# Side-chain requirements for a minibinder against a nucleoside deaminase

A surface that mixes hydrocarbon with charge poses a double problem: a binder must cover the nonpolar groups without stripping charged neighbors of water and leaving them unpaired. This site, on a nucleoside deaminase from Candidatus Jorgensenbacteria, offers methionines, leucines and aromatic rings among glutamates, lysines and arginines.

Target sequence: MNGMMQELDRKFMEVAINEAKKSKARGDYAFGAAVAYGAELLAMGGNRVRTKNDSTKHVELEVIQYAVGQRMERYLTGCTLYTTCEPCLMCLGAAHWAGIARVVYGISQDDLAEHGKTHSTSAFRYRPSPISSRELIRQCPDTIHITLQQLMRDECIAILG

Starting minibinder, 90 residues: REYDEDDSNALMAYLRAYAKAQVLARKGEDYSEKLAEELRRRLRKAAEAFLKEHGLDEEVYADDVSRLVDLYVVAFPYYLEEARRGKLRR

Backbone model:
Amino acid sequence: MNGMMQELDRKFMEVAINEAKKSKARGDYAFGAAVAYGAELLAMGGNRVRTKNDSTKHVELEVIQYAVGQRMERYLTGCTLYTTCEPCLMCLGAAHWAGIARVVYGISQDDLAEHGKTHSTSAFRYRPSPISSRELIRQCPDTIHITLQQLMRDECIAILG
Amino acid sequence: REYDEDDSNALMAYLRAYAKAQVLARKGEDYSEKLAEELRRRLRKAAEAFLKEHGLDEEVYADDVSRLVDLYVVAFPYYLEEARRGKLRR
Repeated sequence: MNGMMQELDRKFMEVAINEAKKSKARGDYAFGAAVAYGAELLAMGGNRVRTKNDSTKHVELEVIQYAVGQRMERYLTGCTLYTTCEPCLMCLGAAHWAGIARVVYGISQDDLAEHGKTHSTSAFRYRPSPISSRELIRQCPDTIHITLQQLMRDECIAILG
Repeated sequence: REYDEDDSNALMAYLRAYAKAQVLARKGEDYSEKLAEELRRRLRKAAEAFLKEHGLDEEVYADDVSRLVDLYVVAFPYYLEEARRGKLRR
């Protein structure tokens, strides 16, 4: 069972990676995500900040909203969020309010910050979260019940280019 | 017509429901490579039928189809286990 879940985690991360590639190809930031309940894929999508001209169209928020709407339920209790980049404070907050139990991510906010030092332009800005998901969870141990797991970091860094 | 996220998500949801129906029809069977090959074939045909019914271009959604079919074939043993426990959600 654990080995099968590790294979599923990789498959869901591959879905997120593919969505990130689609986002990059359309001129958006190369970020993608998926939401799953166990083996069940509930939502997938890519970043739309640039193509929708909306600074809050982060992929994690979009897939959470979609998954909730599809279930006609208020909460995603027991779900896992798969994302190519560690959620920013906005998106971790969305995961928390949605009741998401686990976040699997590729690159950290530190990785994003490092990438941004050499790849940010006026037209394509990389702005890491002011606080990482890891640190926010650590500061709220009695209230935020989300576990973090890093997976496929090198593959996710490669998408950023 | 061009790629649309809503149509992609609808395909995802359709294939999910199809995979669950296959599980319920087969909950007495053991998972095998032979079953996996059959499921892959059936899921691909179901995706093609969905795309045709909704007027969606197969070339535009080919990557989605390939990845979703592969995902649901991998997920099938988990669905079987959940169904045997009476916990498979619709």

All structures and outcomes here are computed predictions, and no binding has been measured. Every mutation is in the binder, and each mutant is compared with its parent, the best design up to that point.

## The first helix and the chain ends

The first mutant combines N9M, R16M and R89I. Binder N9 lies against target Y66, while R16 forms a salt bridge with target E40 and hydrogen-bonds to the L41 backbone. R89, in the tail, pairs with target E73 but sits near the like-charged R71. The model suggests that these mutations greatly loosen binding. No reliable pose emerges. Methionine cannot reproduce the polar bonds of R16, a plausible cost, although the three effects cannot be separated.

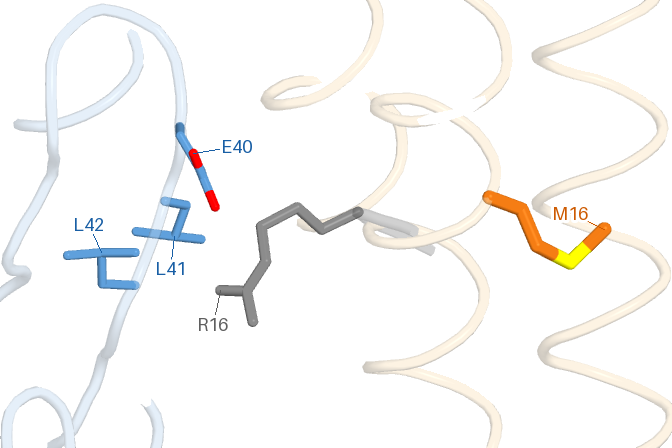
R16M overlaid on the parent pose near target E40, L41 and L42, with the old side chain gray, the new one orange and target residues blue. Dashes in these pictures mark polar contacts in a single prediction; the text follows the consensus of the predictions, so the two can differ.

E81K reverses a charge in the binder's third helix, at a position with no steady target contact. Predicted affinity stays about level with the parent's. The lysine also finds no partner, which probably explains the tolerance. Small shifts elsewhere, including a hydrogen bond from binder N9 to the target M44 backbone, bring no net advantage.

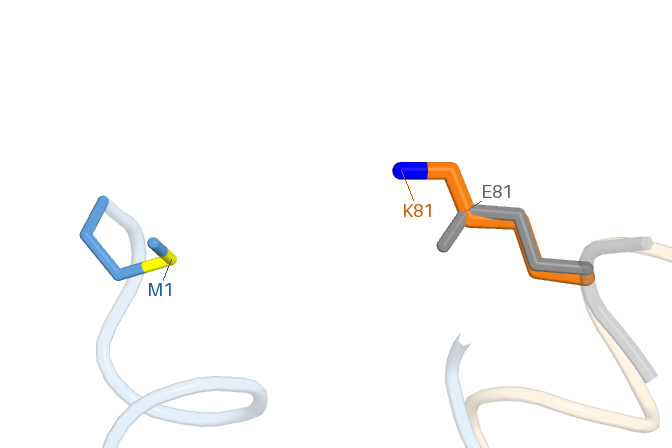
E81K beside target M1.

Y3H alters an N-terminal loop residue that both packs against and hydrogen-bonds to target K22. Modeled binding is better than the parent's, and the mutation is carried forward. Histidine keeps the packing without the hydrogen bond. Binder E5 gains contact with target G45 and N9 bonds to the M44 backbone, while binder M12 loses contact with A43 and M44. The smaller ring may let the first helix settle differently.

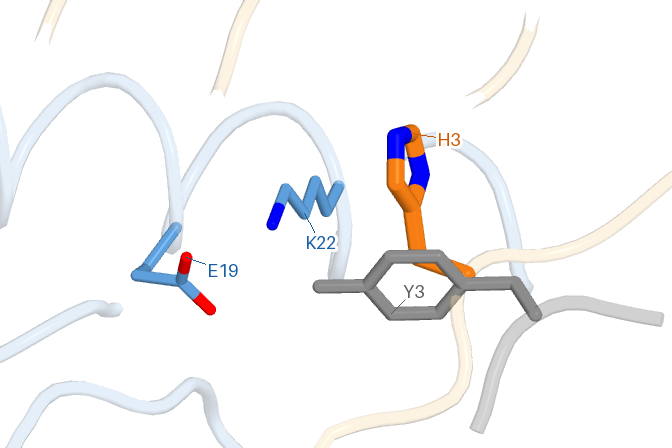
Y3H with target E19 and K22.

D6K reverses a first-helix charge that has no lasting contact with the target. The predicted hold is neither tighter nor looser, so the parent is retained. Lysine likewise engages nothing, suggesting that either charge can face solvent here.

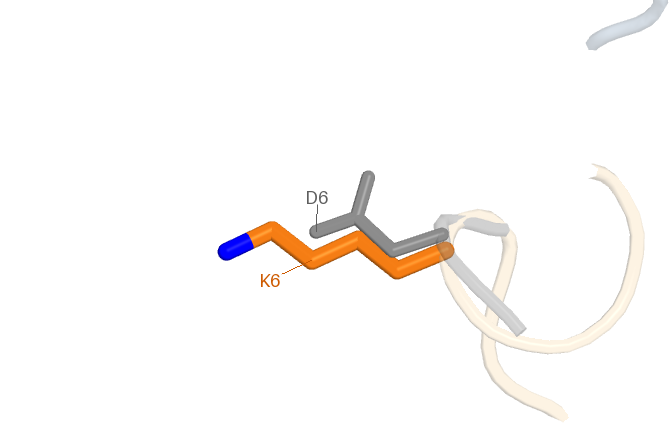
D6K, with no target residue close enough to draw.

## The third helix and neighboring positions

D70S shortens a third-helix residue that only grazes target K11. The prediction is a large regression from the parent. The binder adopts a different pose, in which serine has no steady target contact. The carboxylate may help orient the helix near K11, but so faint a contact hardly explains the size of the loss.

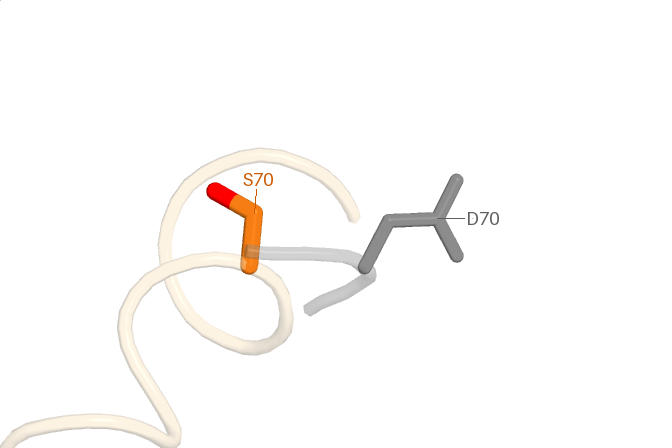
D70S with the parent binder overlaid on the mutant pose and no target residue in range.

Y72F removes the hydroxyl from a ring that just brushes target L41. Predicted recognition is far poorer than in the parent, and the complex cannot be placed with confidence. Target contacts do not account for this; the hydroxyl may support the binder's own structure.

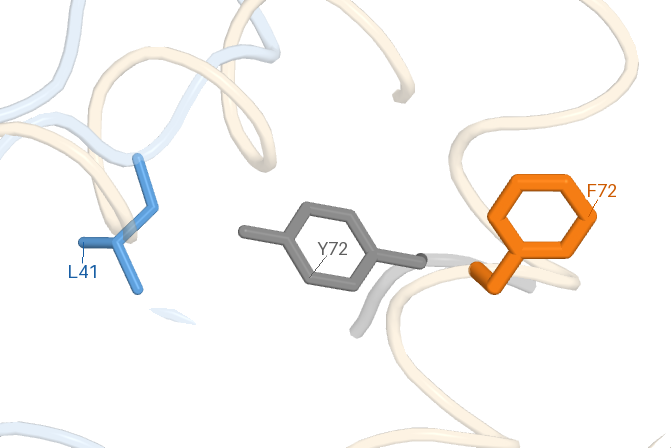
Y72F overlaid on the parent pose beside target L41.

L71R replaces a leucine nestled against target F12 and L41. The modeled complex indicates much weaker binding, with no dependable pose. A long, charged side chain probably fits badly between these nonpolar groups, where it would shed water without adequate compensation.

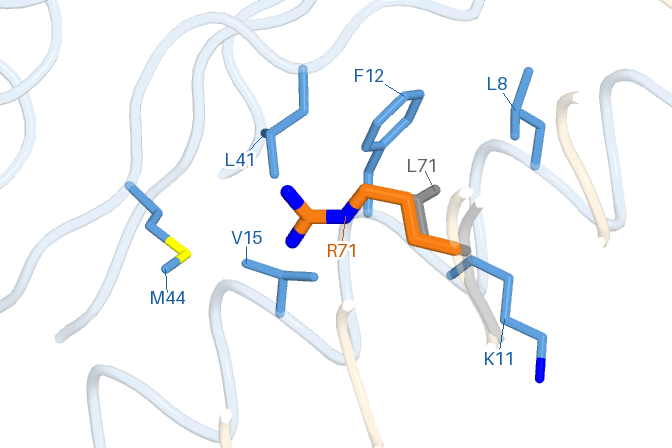
L71R overlaid on the parent pose among target L8, K11, F12, V15, L41 and M44.

L68P changes the third-helix leucine that rests on target M44. The binder is expected to lose much of its affinity, and no convincing arrangement is found. Proline offers less nonpolar reach and lacks the backbone NH that a helix needs, so both packing and helix geometry may suffer.

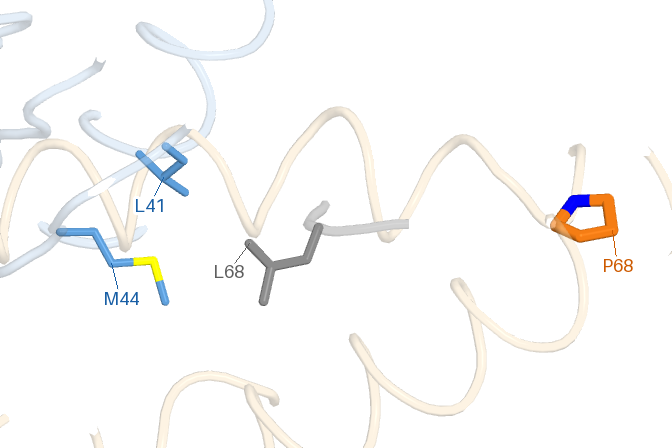
L68P overlaid on the parent pose near target L41 and M44.

The next mutant carries E2R, D64S and R90H. Binder E2 only skims target R48, and R90 has no steady partner. D64 hydrogen-bonds to target N18 and forms a salt bridge with K22, despite the nearby negative charge of E19. Computed binding is worse than the parent's. The pose changes, and none of the new residues holds a contact. Loss of the D64 bonds is the likeliest cause, though it is not tested alone.

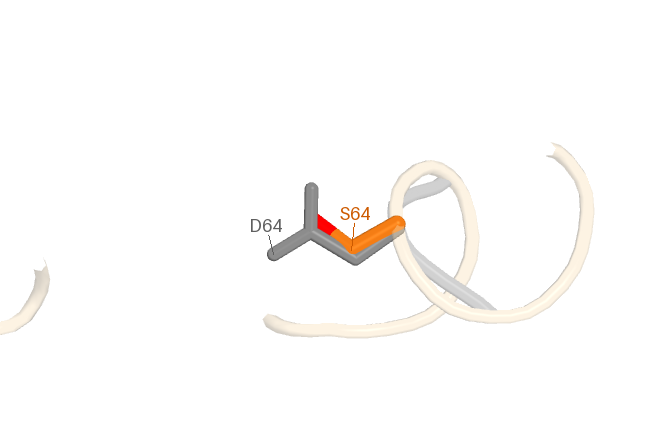
D64S with the parent binder overlaid on the mutant pose and no target residue in range.

## The N-terminus and the central patch

R1Q, D6K and D7Q together alter three residues near the binder's N-terminus, none in steady contact with the target. The predicted hold is tighter, and this mutant becomes the parent. The new side chains also stay clear of the target, while binder L71 gains packing against target K11. Altered local charge might favor the bound conformation, but the contacts offer little explanation. D6K alone was neutral, and no single mutation can be credited.

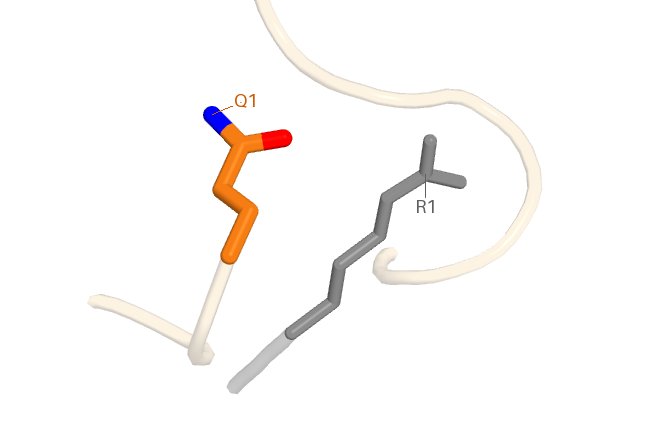
R1Q, with no target residue close enough to draw.

D64E, R67K and L71T change one face of the third helix. Binder D64 bonds to target N18 and K22, R67 lies against N18 and pairs with E14, and L71 contacts K11, F12 and L41. The modeled result is a steep decline from the parent, without a trustworthy pose. The first two mutations preserve charge but alter geometry, while threonine is smaller, more polar and less suited to a helix than leucine. Losing L71 would fit the L71R result, although any of the three could contribute.

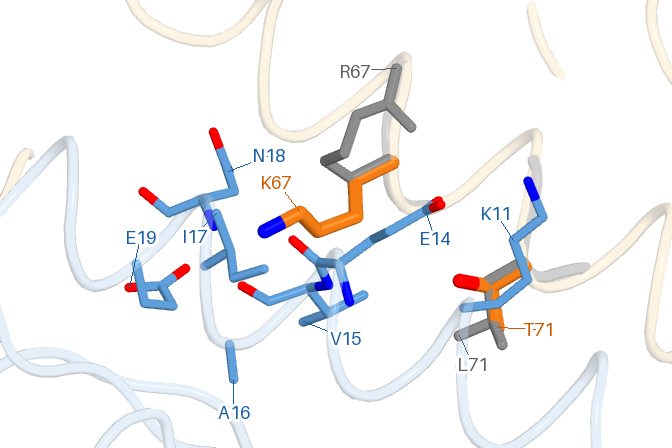
L71T and R67K overlaid on the parent pose near target K11, E14, V15, N18 and E19.

L68Y puts an aromatic ring in place of the leucine that contacts target M44. Predicted recognition is poorer than in the parent. The binder takes another pose, with the tyrosine against target Y66 instead. Together with L68P, this suggests that the position needs a helix-compatible side chain of about leucine's size.

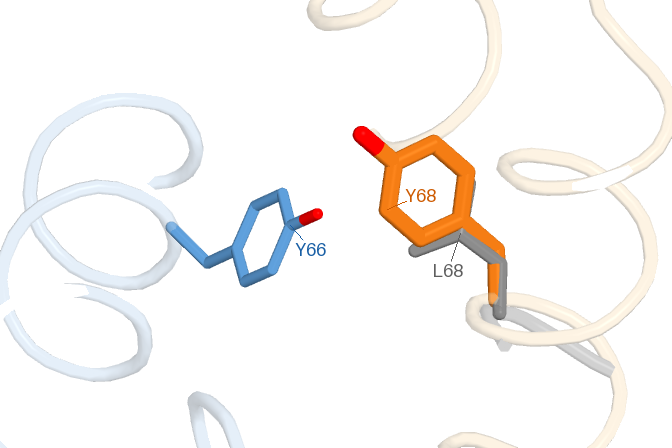
L68Y with the parent binder overlaid on the mutant pose beside target Y66.

## The far end of the third helix and the flanks of the patch

Y78F removes the hydroxyl from a ring that, in the current parent, packs against target M4 and A39. The model suggests tighter binding, and the mutation is kept. Phenylalanine contacts target M4, M5, L8 and A39, a nonpolar cluster that plausibly suits a ring with no polar group to accommodate. Elsewhere, binder E5 loses both a backbone hydrogen bond to target G46 and an unfavorable approach to E19, which may also matter.

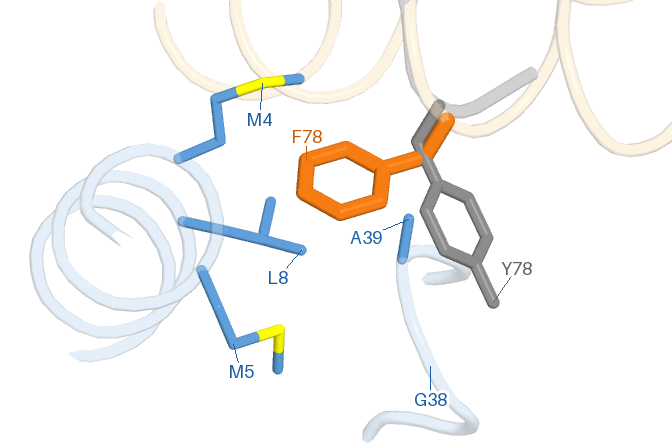
Y78F among target M4, M5, L8, G38 and A39.

Y72F is next made in this updated parent, where the tyrosine still makes only glancing contact with target L41. A large loss of affinity is predicted, again without a reliable pose. The same deletion of a hydroxyl thus has opposite effects at binder positions 72 and 78, so its value appears to depend on the surroundings.

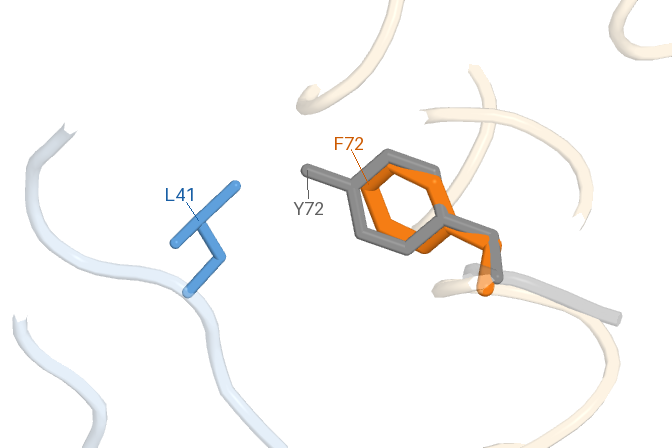
Y72F overlaid on the updated parent's pose beside target L41.

R85Q neutralizes a residue late in the third helix that has no steady target partner. Modeled binding is on par with the parent's, and the mutation is not retained. Glutamine also stays off the target, and an added contact between binder F78 and target M1 brings no clear benefit.

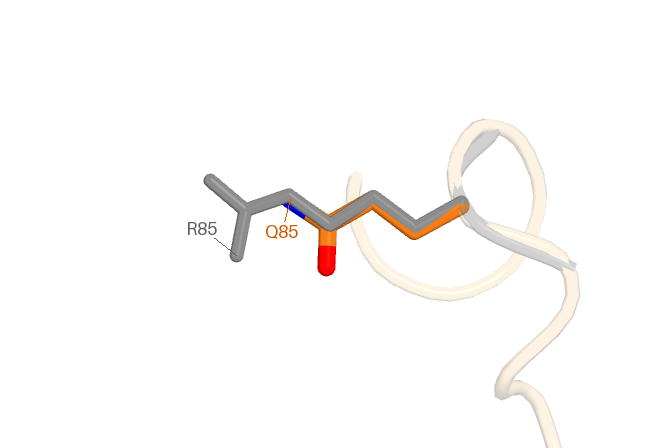
R85Q, with no target residue close enough to draw.

Another mutant combines N9V, D63S and A75L. Binder N9 rests against target Y66, D63 lightly touches N18, and A75 lies just within reach of L8 and A39. The predicted hold is far looser, and the pose is uncertain. Leucine may crowd the space at position 75, or valine may disturb the first helix. Both mutants that replace N9 fare badly, but neither isolates it.

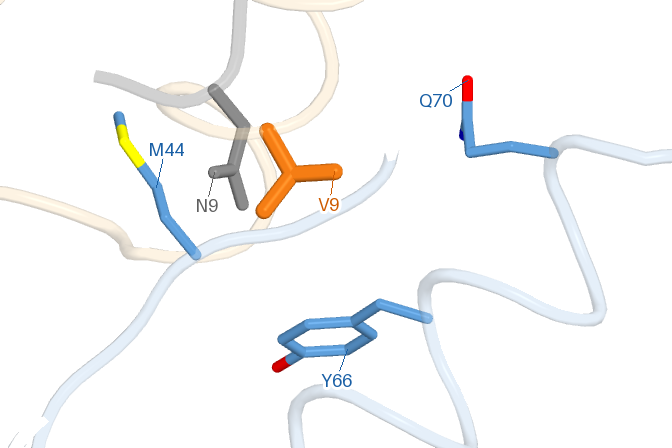
N9V near target M44, Y66 and Q70.

Y72P substitutes proline for the tyrosine at the margin of target L41. The computed outcome is a major setback relative to the parent. The pose shifts, and proline makes no steady target contact. It probably distorts the helix and, like phenylalanine, cannot supply whatever support the tyrosine hydroxyl provides.

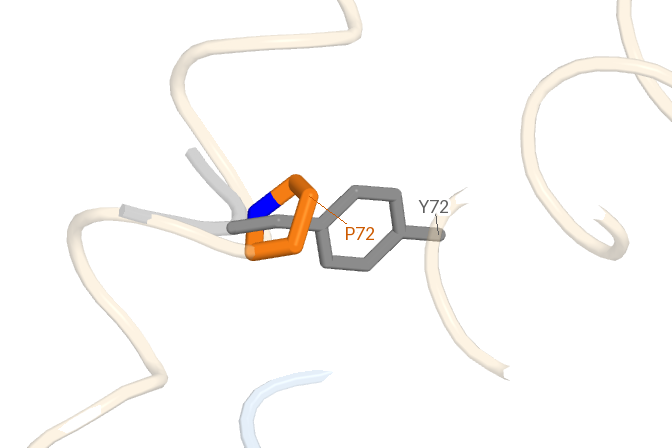
Y72P with the parent binder overlaid on the mutant pose and no target residue in range.

## The complete interface

The best design carries R1Q, Y3H, D6K, D7Q and Y78F. It is predicted to bind far better than the starting design, with a confidently modeled interface.

Final sequence: QEHDEKQSNALMAYLRAYAKAQVLARKGEDYSEKLAEELRRRLRKAAEAFLKEHGLDEEVYADDVSRLVDLYVVAFPFYLEEARRGKLRR

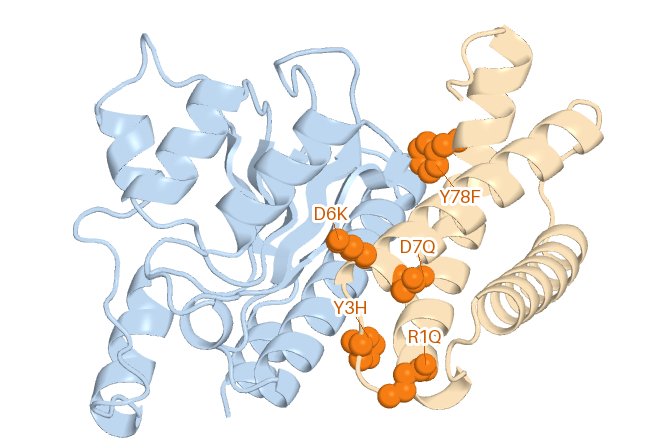
The final complex, with the target pale blue, the binder pale orange and side chains that differ from the start shown as orange spheres.

The predictions favor a nonpolar center with closely fitted side chains: leucine at binder position 68 against target M44, leucine at 71 against F12 and L41, and phenylalanine at 78 against M4, M5, L8 and A39. Binder M12, V74, P77 and Y79 extend this surface, though none is tested by mutation.

Around that center, the models favor complementary polar groups. Binder R16 and K20 pair with target E40, E5 with R48, and D64 with N18 and K22, while R67 lies along E14 and N18. Their individual contributions remain unresolved. Histidine is preferred to tyrosine at position 3, beside target K22, and D70 and Y72 are best retained despite their light contacts.

The predictions argue against charge at binder position 71, a bulky ring at 68, proline within the contacting stretch of the third helix, and loss of the Y72 hydroxyl. Positions 6, 81 and 85, which lack steady target contacts, appear to leave room for changes in charge.